Client: The target is the B30.2/SPRY domain of human tripartite motif-containing protein 5.

Target sequence: LKGMLEVFRELTDVRRYWVDVTVAPNNISCAVISEDKRQVSSPKPQIIYGARGTRYQTFVNFNYCTGILGSQSITSGKHYWEVDVSKKTAWILGVCAGFQPDAMCNIEKNENYQPKYGYWVIGLEEGVKCSAFQDSSFHTPSVPFIVPLSVIICPDRVGVFLDYEACTVSFFNITNHGFLIYKFSHCSFSQPVFPYLNPRKCGVPMTLCSPSS

Starting minibinder sequence: MRKLSKKELKILRAQLKDIRKANRLYQDALQKASPEDAEQIQDIIAILERQSALSVFILEEQQ

In silico complex, binder last:
Amino acid sequence: LKGMLEVFRELTDVRRYWVDVTVAPNNISCAVISEDKRQVSSPKPQIIYGARGTRYQTFVNFNYCTGILGSQSITSGKHYWEVDVSKKTAWILGVCAGFQPDAMCNIEKNENYQPKYGYWVIGLEEGVKCSAFQDSSFHTPSVPFIVPLSVIICPDRVGVFLDYEACTVSFFNITNHGFLIYKFSHCSFSQPVFPYLNPRKCGVPMTLCSPSS
Amino acid sequence: MRKLSKKELKILRAQLKDIRKANRLYQDALQKASPEDAEQIQDIIAILERQSALSVFILEEQQ
Repeated sequence: LKGMLEVFRELTDVRRYWVDVTVAPNNISCAVISEDKRQVSSPKPQIIYGARGTRYQTFVNFNYCTGILGSQSITSGKHYWEVDVSKKTAWILGVCAGFQPDAMCNIEKNENYQPKYGYWVIGLEEGVKCSAFQDSSFHTPSVPFIVPLSVIICPDRVGVFLDYEACTVSFFNITNHGFLIYKFSHCSFSQPVFPYLNPRKCGVPMTLCSPSS
Repeated sequence: MRKLSKKELKILRAQLKDIRKANRLYQDALQKASPEDAEQIQDIIAILERQSALSVFILEEQQ
């Protein structure tokens, strides 16, 4: 009970830094962006036919791995935003240091969403598998880069808090009383960072929420 | 907290199992970690232990 009161105060405190984030289009990602630049979705899978006329669905023709950046370039201070992921079975979101095309040589694998590649993100897959994407190695010994998380209740809405000077990125399950989902600490922000959204191979959009009036 | 469905409870139990496995991996890694890695690993362990404790509390509350 006492821990829950502290969670409410923490969320109230970070919500003071709520910024009205929108996404910026780019020519690398397949992401589809709404007119108000708040909704991000993926194109539908392409239907292709094999040599014998066998019908297949494929995501190969679209870059579902790159995702999209927020328009705000962050170099200092505290910034907070919320993302609605209601009904999505797959998504990735958080903070990114910008796209490094030569570092994204294997776009079909999740292993490129690590802090060493400029990503501080969590994600959902298969509707139930929530994970943080952490560095695969702390020099030695090796640990898996996928950190499984319990969100208790899969979030419909996730809060993201960036503290540039404290070198942290925190994630809150707004759907479940604002409980902390995960926190990256000791982040190396050697360059500007951006909000990051990736709607993955899921037809439901994800939405940057406007601050409450 | 609302009453969780049977499906939701099954998911929570599976998540708890995965978190405990990950916690063991990070505990092993901590014992072999360099000083520069140890603090980050300890922070991850603290998160996993908090999530384990909360998950157990919720499961017991649902009984």

Consultant: All the structures and binding effects here are computed predictions, not measurements from a laboratory.

Client: Is the binder worse after Q15R/I58V than the starting design is?

Consultant: No, it is predicted to bind better, and both mutations carry forward. On binder helix 1, Q15 hydrogen-bonds to target S150 and the V128 backbone. R15 instead lies against target K129 and P148 and bonds to the backbones of C130 and L149, which plausibly suits arginine's reach and multiple donors. On helix 2, V58 keeps the contact with target I152.

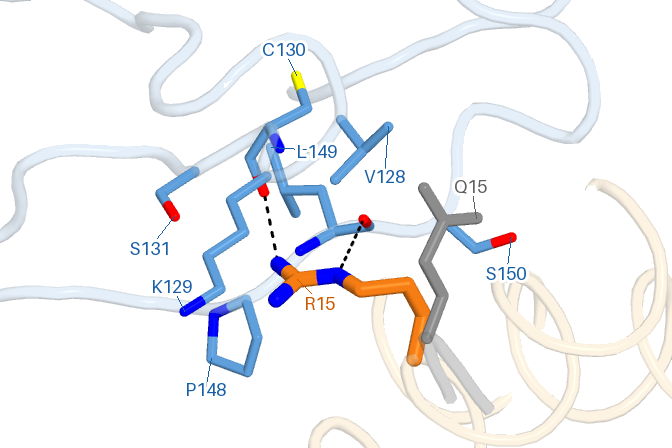
Q15R near target K129, C130, P148 and L149, with the old side chain gray, the new one orange and target residues blue. These views use one predicted model apiece and draw its polar contacts as dashes; a bond that most other predictions lack is treated as absent in the text.

Client: Does Y26V/L48Y make the binder stick better?

Consultant: No, predicted binding is probably worse. Y26 on helix 1 rests against target V143 and V147, while the smaller valine only grazes F145. Y48 on helix 2 gains firmer contact with target V147 and P148 and a bond to the P148 backbone, but that may not repay the lost ring.

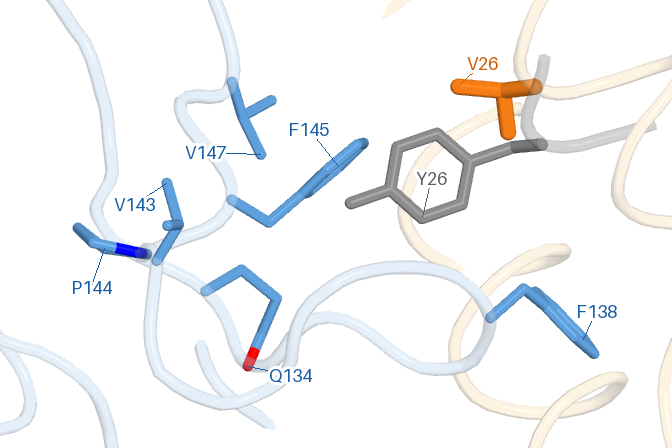
Y26V with target V143, F145 and V147.

Client: Does binding survive R15F/I19L intact?

Consultant: No, it is predicted to weaken greatly, and the binder shifts. F15 lies along target P148 to V151, but its ring cannot replace arginine's hydrogen bonds. One helical turn away, I19 touches target P148, L149 and S150, whereas leucine keeps only P148. Either loss could matter.

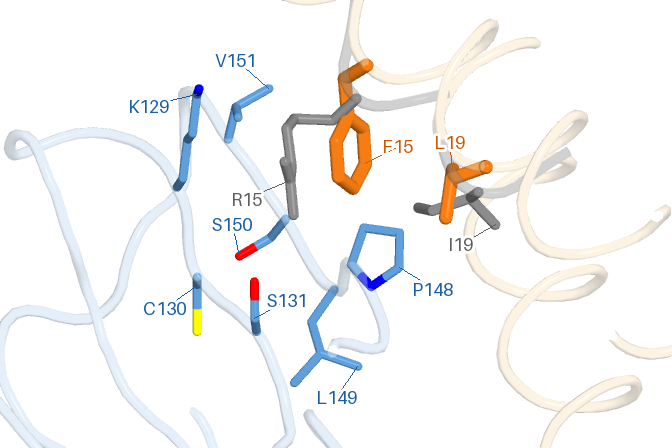
R15F/I19L with target C130 and P148 to V151.

Client: Should we consider L4I/Q51L a downgrade from the best design so far?

Consultant: Yes, a large predicted downgrade. Q51 on helix 2 hydrogen-bonds to the backbones of target S150 and I181. Leucine still touches target L149 but cannot make those bonds, likely leaving polar backbone groups without partners. I4, in the binder's opening loop, gains contact with target I152, apparently too little to compensate.

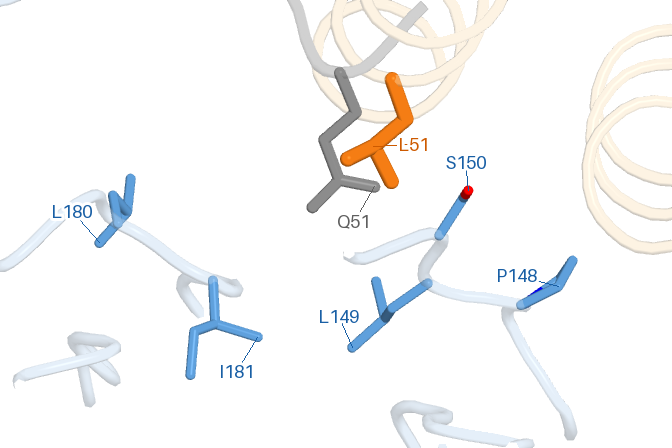
Q51L with target L149, S150 and I181.

Client: Is the binder worse after D37H/L54K?

Consultant: Yes, it is expected to bind far worse. On helix 2, H37 touches target F138 as aspartate does. L54 only brushes target I152, and lysine brushes I152, N176 and F179. A charge beside that largely hydrophobic patch may be costly, and binder I19 also loses target L149 and S150, but neither mutation can be singled out.

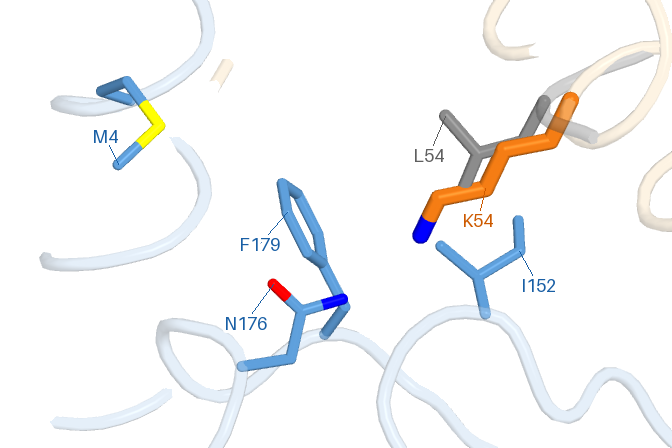
L54K with target I152, N176 and F179.

Client: Does I19Y/F57H improve binding?

Consultant: No, it makes predicted binding worse. Y19 keeps isoleucine's contacts and adds hydrogen bonds to target L149 and S150, while H57, late in helix 2, loses phenylalanine's contact with target M4. The binder shifts, and its D43 loses bonds to target S185 and H186. New bonds on one helix may come at the other's expense.

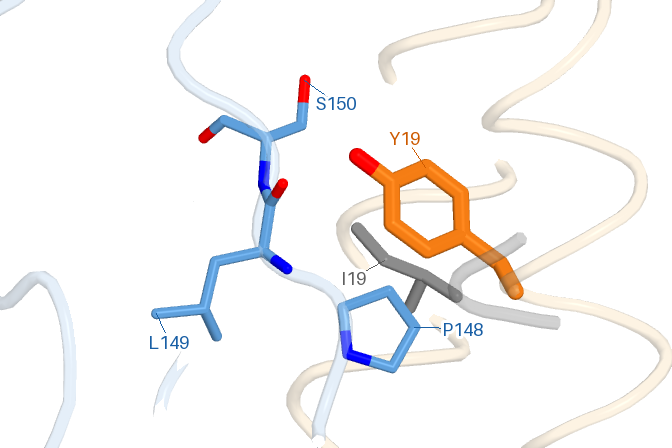
I19Y with target P148, L149 and S150.

Client: Does binding hold up under Q51H/L54Y?

Consultant: Yes, and it is predicted to improve, so both mutations carry forward. H51 retains glutamine's bonds to the target S150 and I181 backbones, while its ring extends the packing from L149 to S150, F179 and I181. Where leucine just skims target I152, Y54 settles against M4, I152 and F179 and bonds to N176. The pair seems to add packing without sacrificing polar contacts.

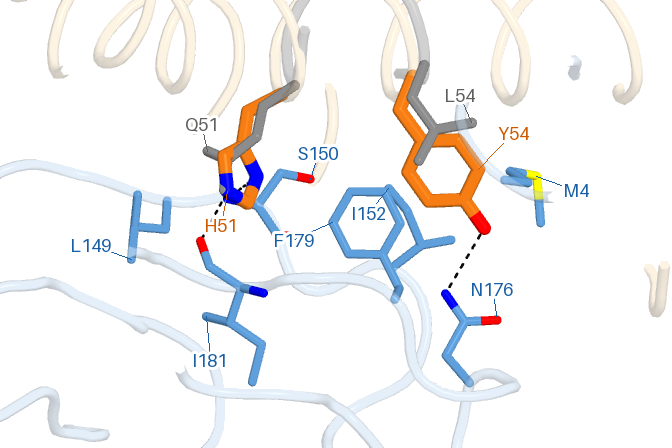
Q51H/L54Y with target M4, S150, N176, F179 and I181.

Client: Is the R50M/H51L mutant a downgrade?

Consultant: Yes, a severe one in the predictions. L51 keeps only target L149, giving up both backbone bonds and the ring's wider packing. Next door, M50 loosens arginine's contact with target L180. This echoes the earlier leucine at 51, suggesting that hydrophobicity alone is insufficient there.

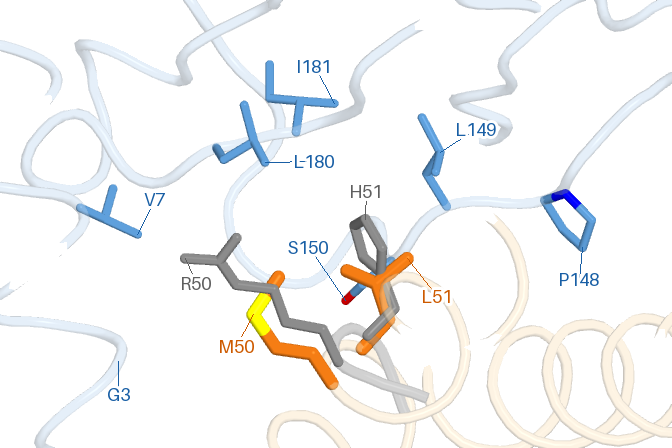
R50M/H51L with target L149, S150, L180 and I181.

Client: Is the binder worse after I11F/Y54L than the best design so far?

Consultant: No, it is predicted to bind about the same. F11 on helix 1 adds target K129 to the existing V128 contact. L54 keeps target I152 but loses M4, F179 and the N176 bond. Either the mutations offset each other, or tyrosine matters less than its contacts suggest.

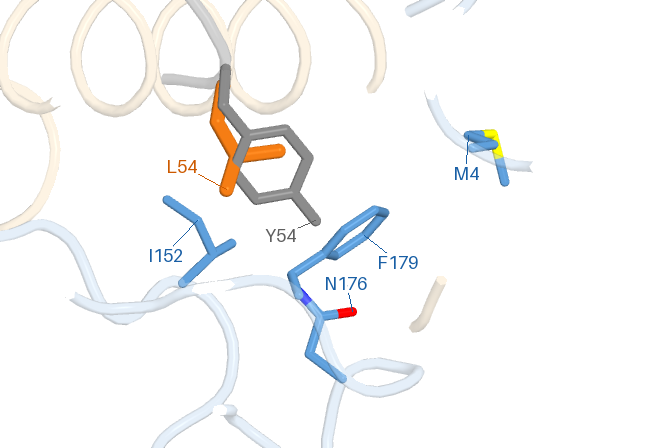
Y54L with target M4, I152, N176 and F179.

Client: Does Y26F/R50K make the binder stick better?

Consultant: No, computed binding stays roughly where it is. F26 covers target F138, V143, P144 and V147 just as tyrosine does, losing only the bond to the P144 backbone, so the ring appears more important than the hydroxyl. K50 exchanges arginine's contact with target L180 for a faint one with F179.

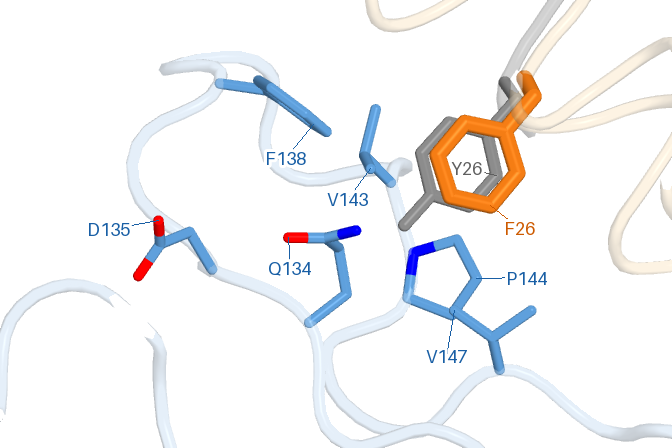
Y26F with target F138, V143, P144 and V147.

Client: Does binding survive Y26F/H51K intact?

Consultant: No, it is predicted to weaken drastically. No reliable bound arrangement emerges, so the new contacts are unknown. Since Y26F is tolerated alongside R50K, suspicion falls on H51K: a flexible, charged lysine may be a poor substitute for a ring bridging the target S150 and I181 backbones.

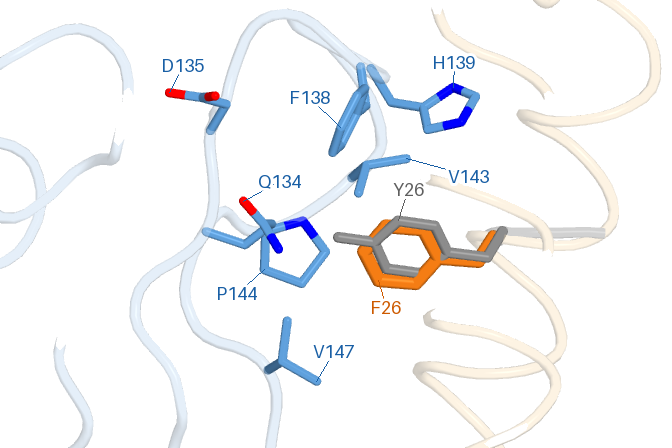
Y26F with target F138, H139, V143, P144 and V147.

Client: Should K32Q/Y54W count as a downgrade?

Consultant: No, it is essentially a lateral move in the predictions. W54 keeps tyrosine's packing against target M4, I152 and F179 without the N176 bond, which suggests that bond is dispensable. On helix 1, K32 has no lasting contact, and glutamine only grazes target T140 and P141.

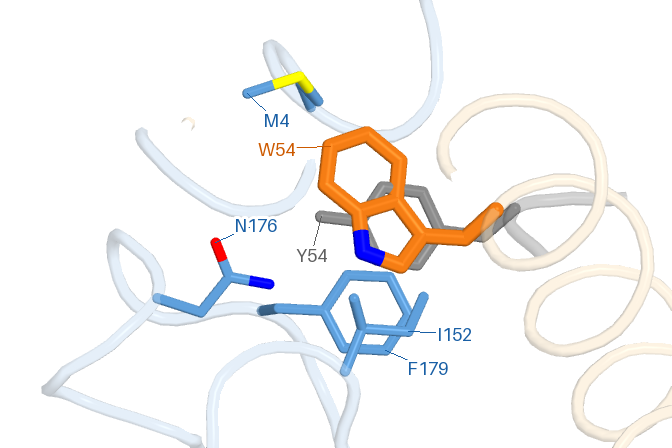
Y54W with target M4, I152, N176 and F179.

Client: Is the binder worse after H51V/Y54W?

Consultant: Yes, modelled binding is far worse. Valine touches target L149 and S150 but makes neither backbone bond and no longer reaches F179 or I181. The binder shifts, and W54 meets target I153 in place of tyrosine's usual partners. Since Y54W is tolerated with H51 present, valine is the likelier cause.

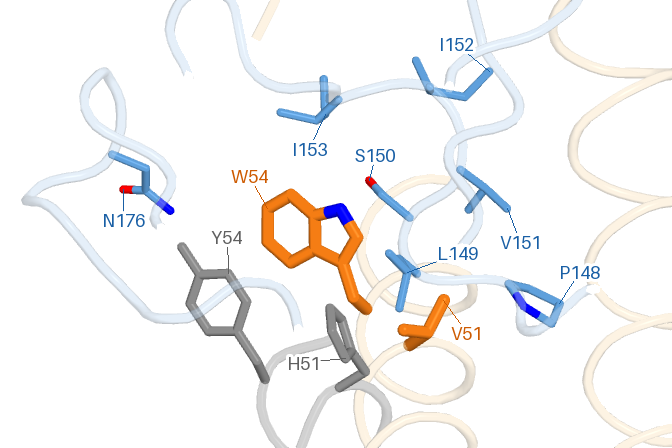
H51V/Y54W with target L149, S150, I152 and I153.

Client: Does D37N/Y54L strengthen binding?

Consultant: No, predicted binding is about unchanged. N37 keeps target F138 and adds a hydrogen bond to H139. Of tyrosine's target partners, L54 retains only F179. Leucine again seems acceptable at 54, though the accompanying mutation could mask a cost.

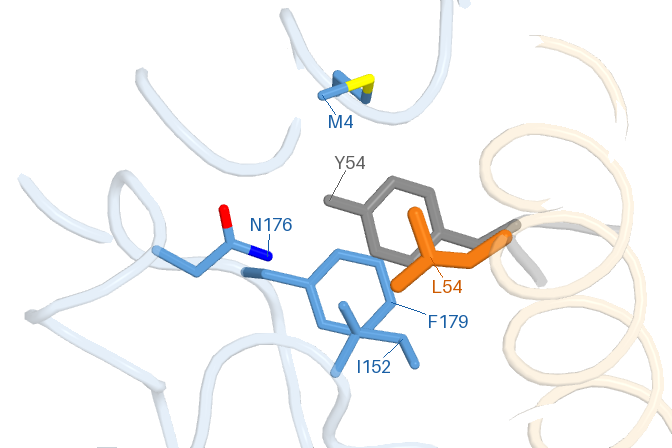
Y54L with target M4, I152, N176 and F179.

Client: Does binding come through R15Q/Y54L intact?

Consultant: No, it is expected to weaken. Q15 bonds to target S150 and the V128 and V151 backbones, but gives up arginine's bonds to C130 and L149 and its packing against K129 and P148. L54 keeps target I152 and F179. With Y54L tolerated in two other pairings, losing arginine is the likelier explanation.

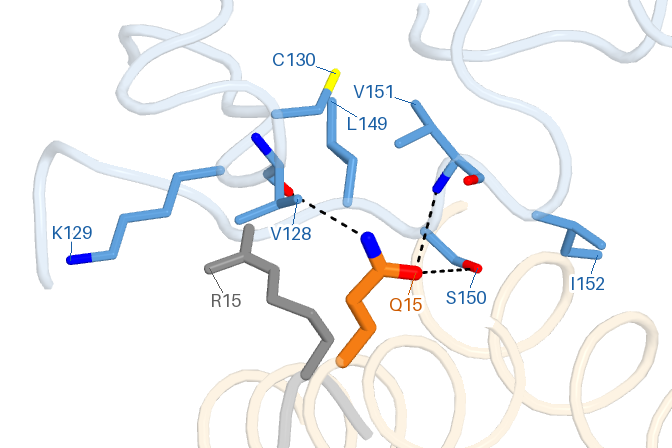
R15Q with target V128, K129, C130 and L149 to V151.

Client: Is I11N/L25Q a downgrade from the best design so far?

Consultant: No, it is a predicted upgrade, and both mutations carry forward. These helix 1 positions become polar yet keep their partners, N11 against target V128 and Q25 against target P144. Elsewhere, binder R15 gains a bond to target S131, and binder H51 another to target S150. Those may help, but the S131 bond also appears in mutants that do not improve, so the contacts leave the gain partly unexplained.

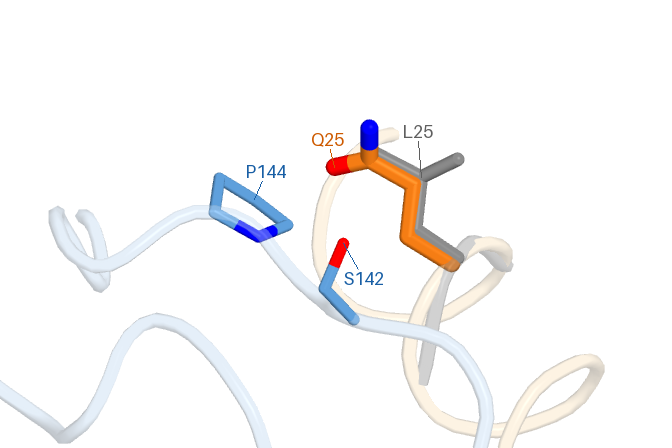
L25Q with target S142 and P144.

Client: Is the binder worse after R15Q/D37N?

Consultant: Yes, it is predicted to bind worse. Q15 bonds to target S150 and the V151 backbone, replacing arginine's bonds to C130, S131 and L149. N37 trades contact with target F138 for a bond to S137, and binder Q40 and I41 lose F138 too. Both sites could contribute.

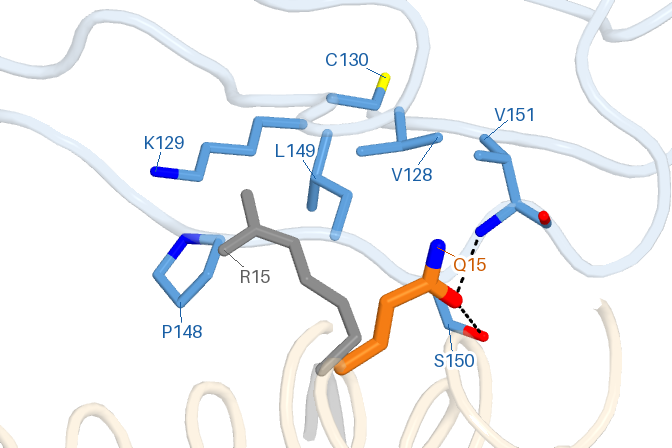
R15Q with target K129, C130 and P148 to V151.

Client: Does R15Q/D18E make the binder stick better?

Consultant: No, it makes computed binding worse. E18 on helix 1 touches target P148 just as aspartate does. Q15 bonds to target V128, S150 and V151, but again loses arginine's bonds and its packing against K129 and P148. Three different pairings now suggest that the shorter, neutral glutamine fills this site less well.

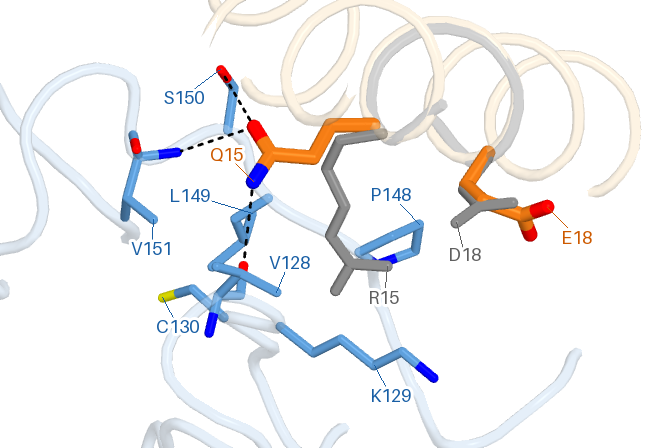
R15Q/D18E with target V128, K129, C130 and P148 to V151.

Client: Does binding survive I47W/H51W intact?

Consultant: No, it weakens in the predictions. W47 on helix 2 adds target L180 and I181 to isoleucine's contacts with Y182 and K183. W51 keeps the bond to the target I181 backbone but loses those to S150, along with packing against L149 and F179. Helix 1 also sheds contacts, so the two bulky rings may keep the binder from seating properly.

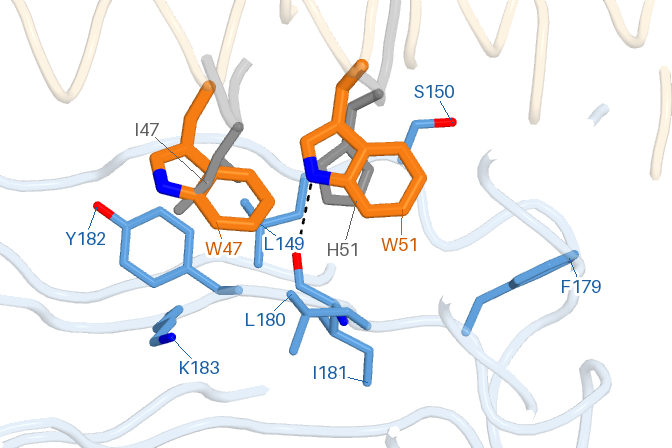
I47W/H51W with target L149, S150 and F179 to K183.

Client: Which design is best overall?

Consultant: The one carrying I11N/Q15R/L25Q/Q51H/L54Y/I58V. It is predicted to bind far better than the start, with a confidently modelled interface.

Its sequence is: MRKLSKKELKNLRARLKDIRKANRQYQDALQKASPEDAEQIQDIIAILERHSAYSVFVLEEQQ

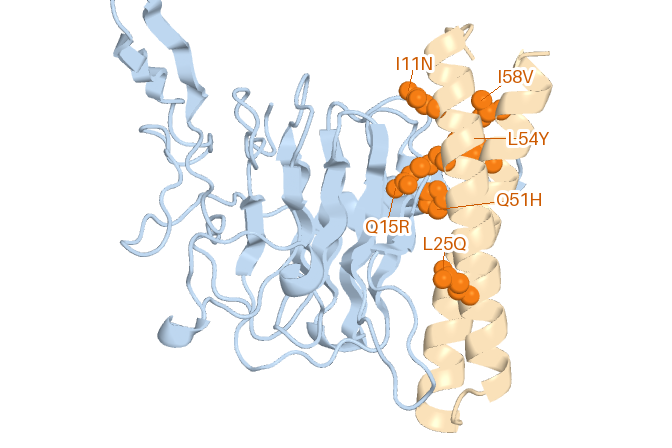
The whole final complex, with the target pale blue, the binder pale orange and side chains that differ from the start as orange spheres.

Client: What does this target want from a binder?

Consultant: The predictions favor a side chain on each helix that both packs and hydrogen-bonds to the target backbone, although paired mutations make individual roles an inference. At binder position 15 that is arginine, linking target C130 and L149. At 51 it is histidine, bridging target S150 and I181, with glutamine able to make the same bridge.

Around these, they favor keeping binder I19 against target P148 to S150, and an aromatic ring at 26 against target F138, V143 and V147. Position 54 accepts tyrosine, tryptophan or leucine near target I152 and F179, while 11 and 25 do well together as polar amides.

They disfavor mutants with glutamine or phenylalanine at 15, or with leucine, valine, lysine or tryptophan at 51. More tentatively, they argue against lysine at 54, valine at 26, and extra bulk at 19 or 47, where new local contacts come with losses elsewhere.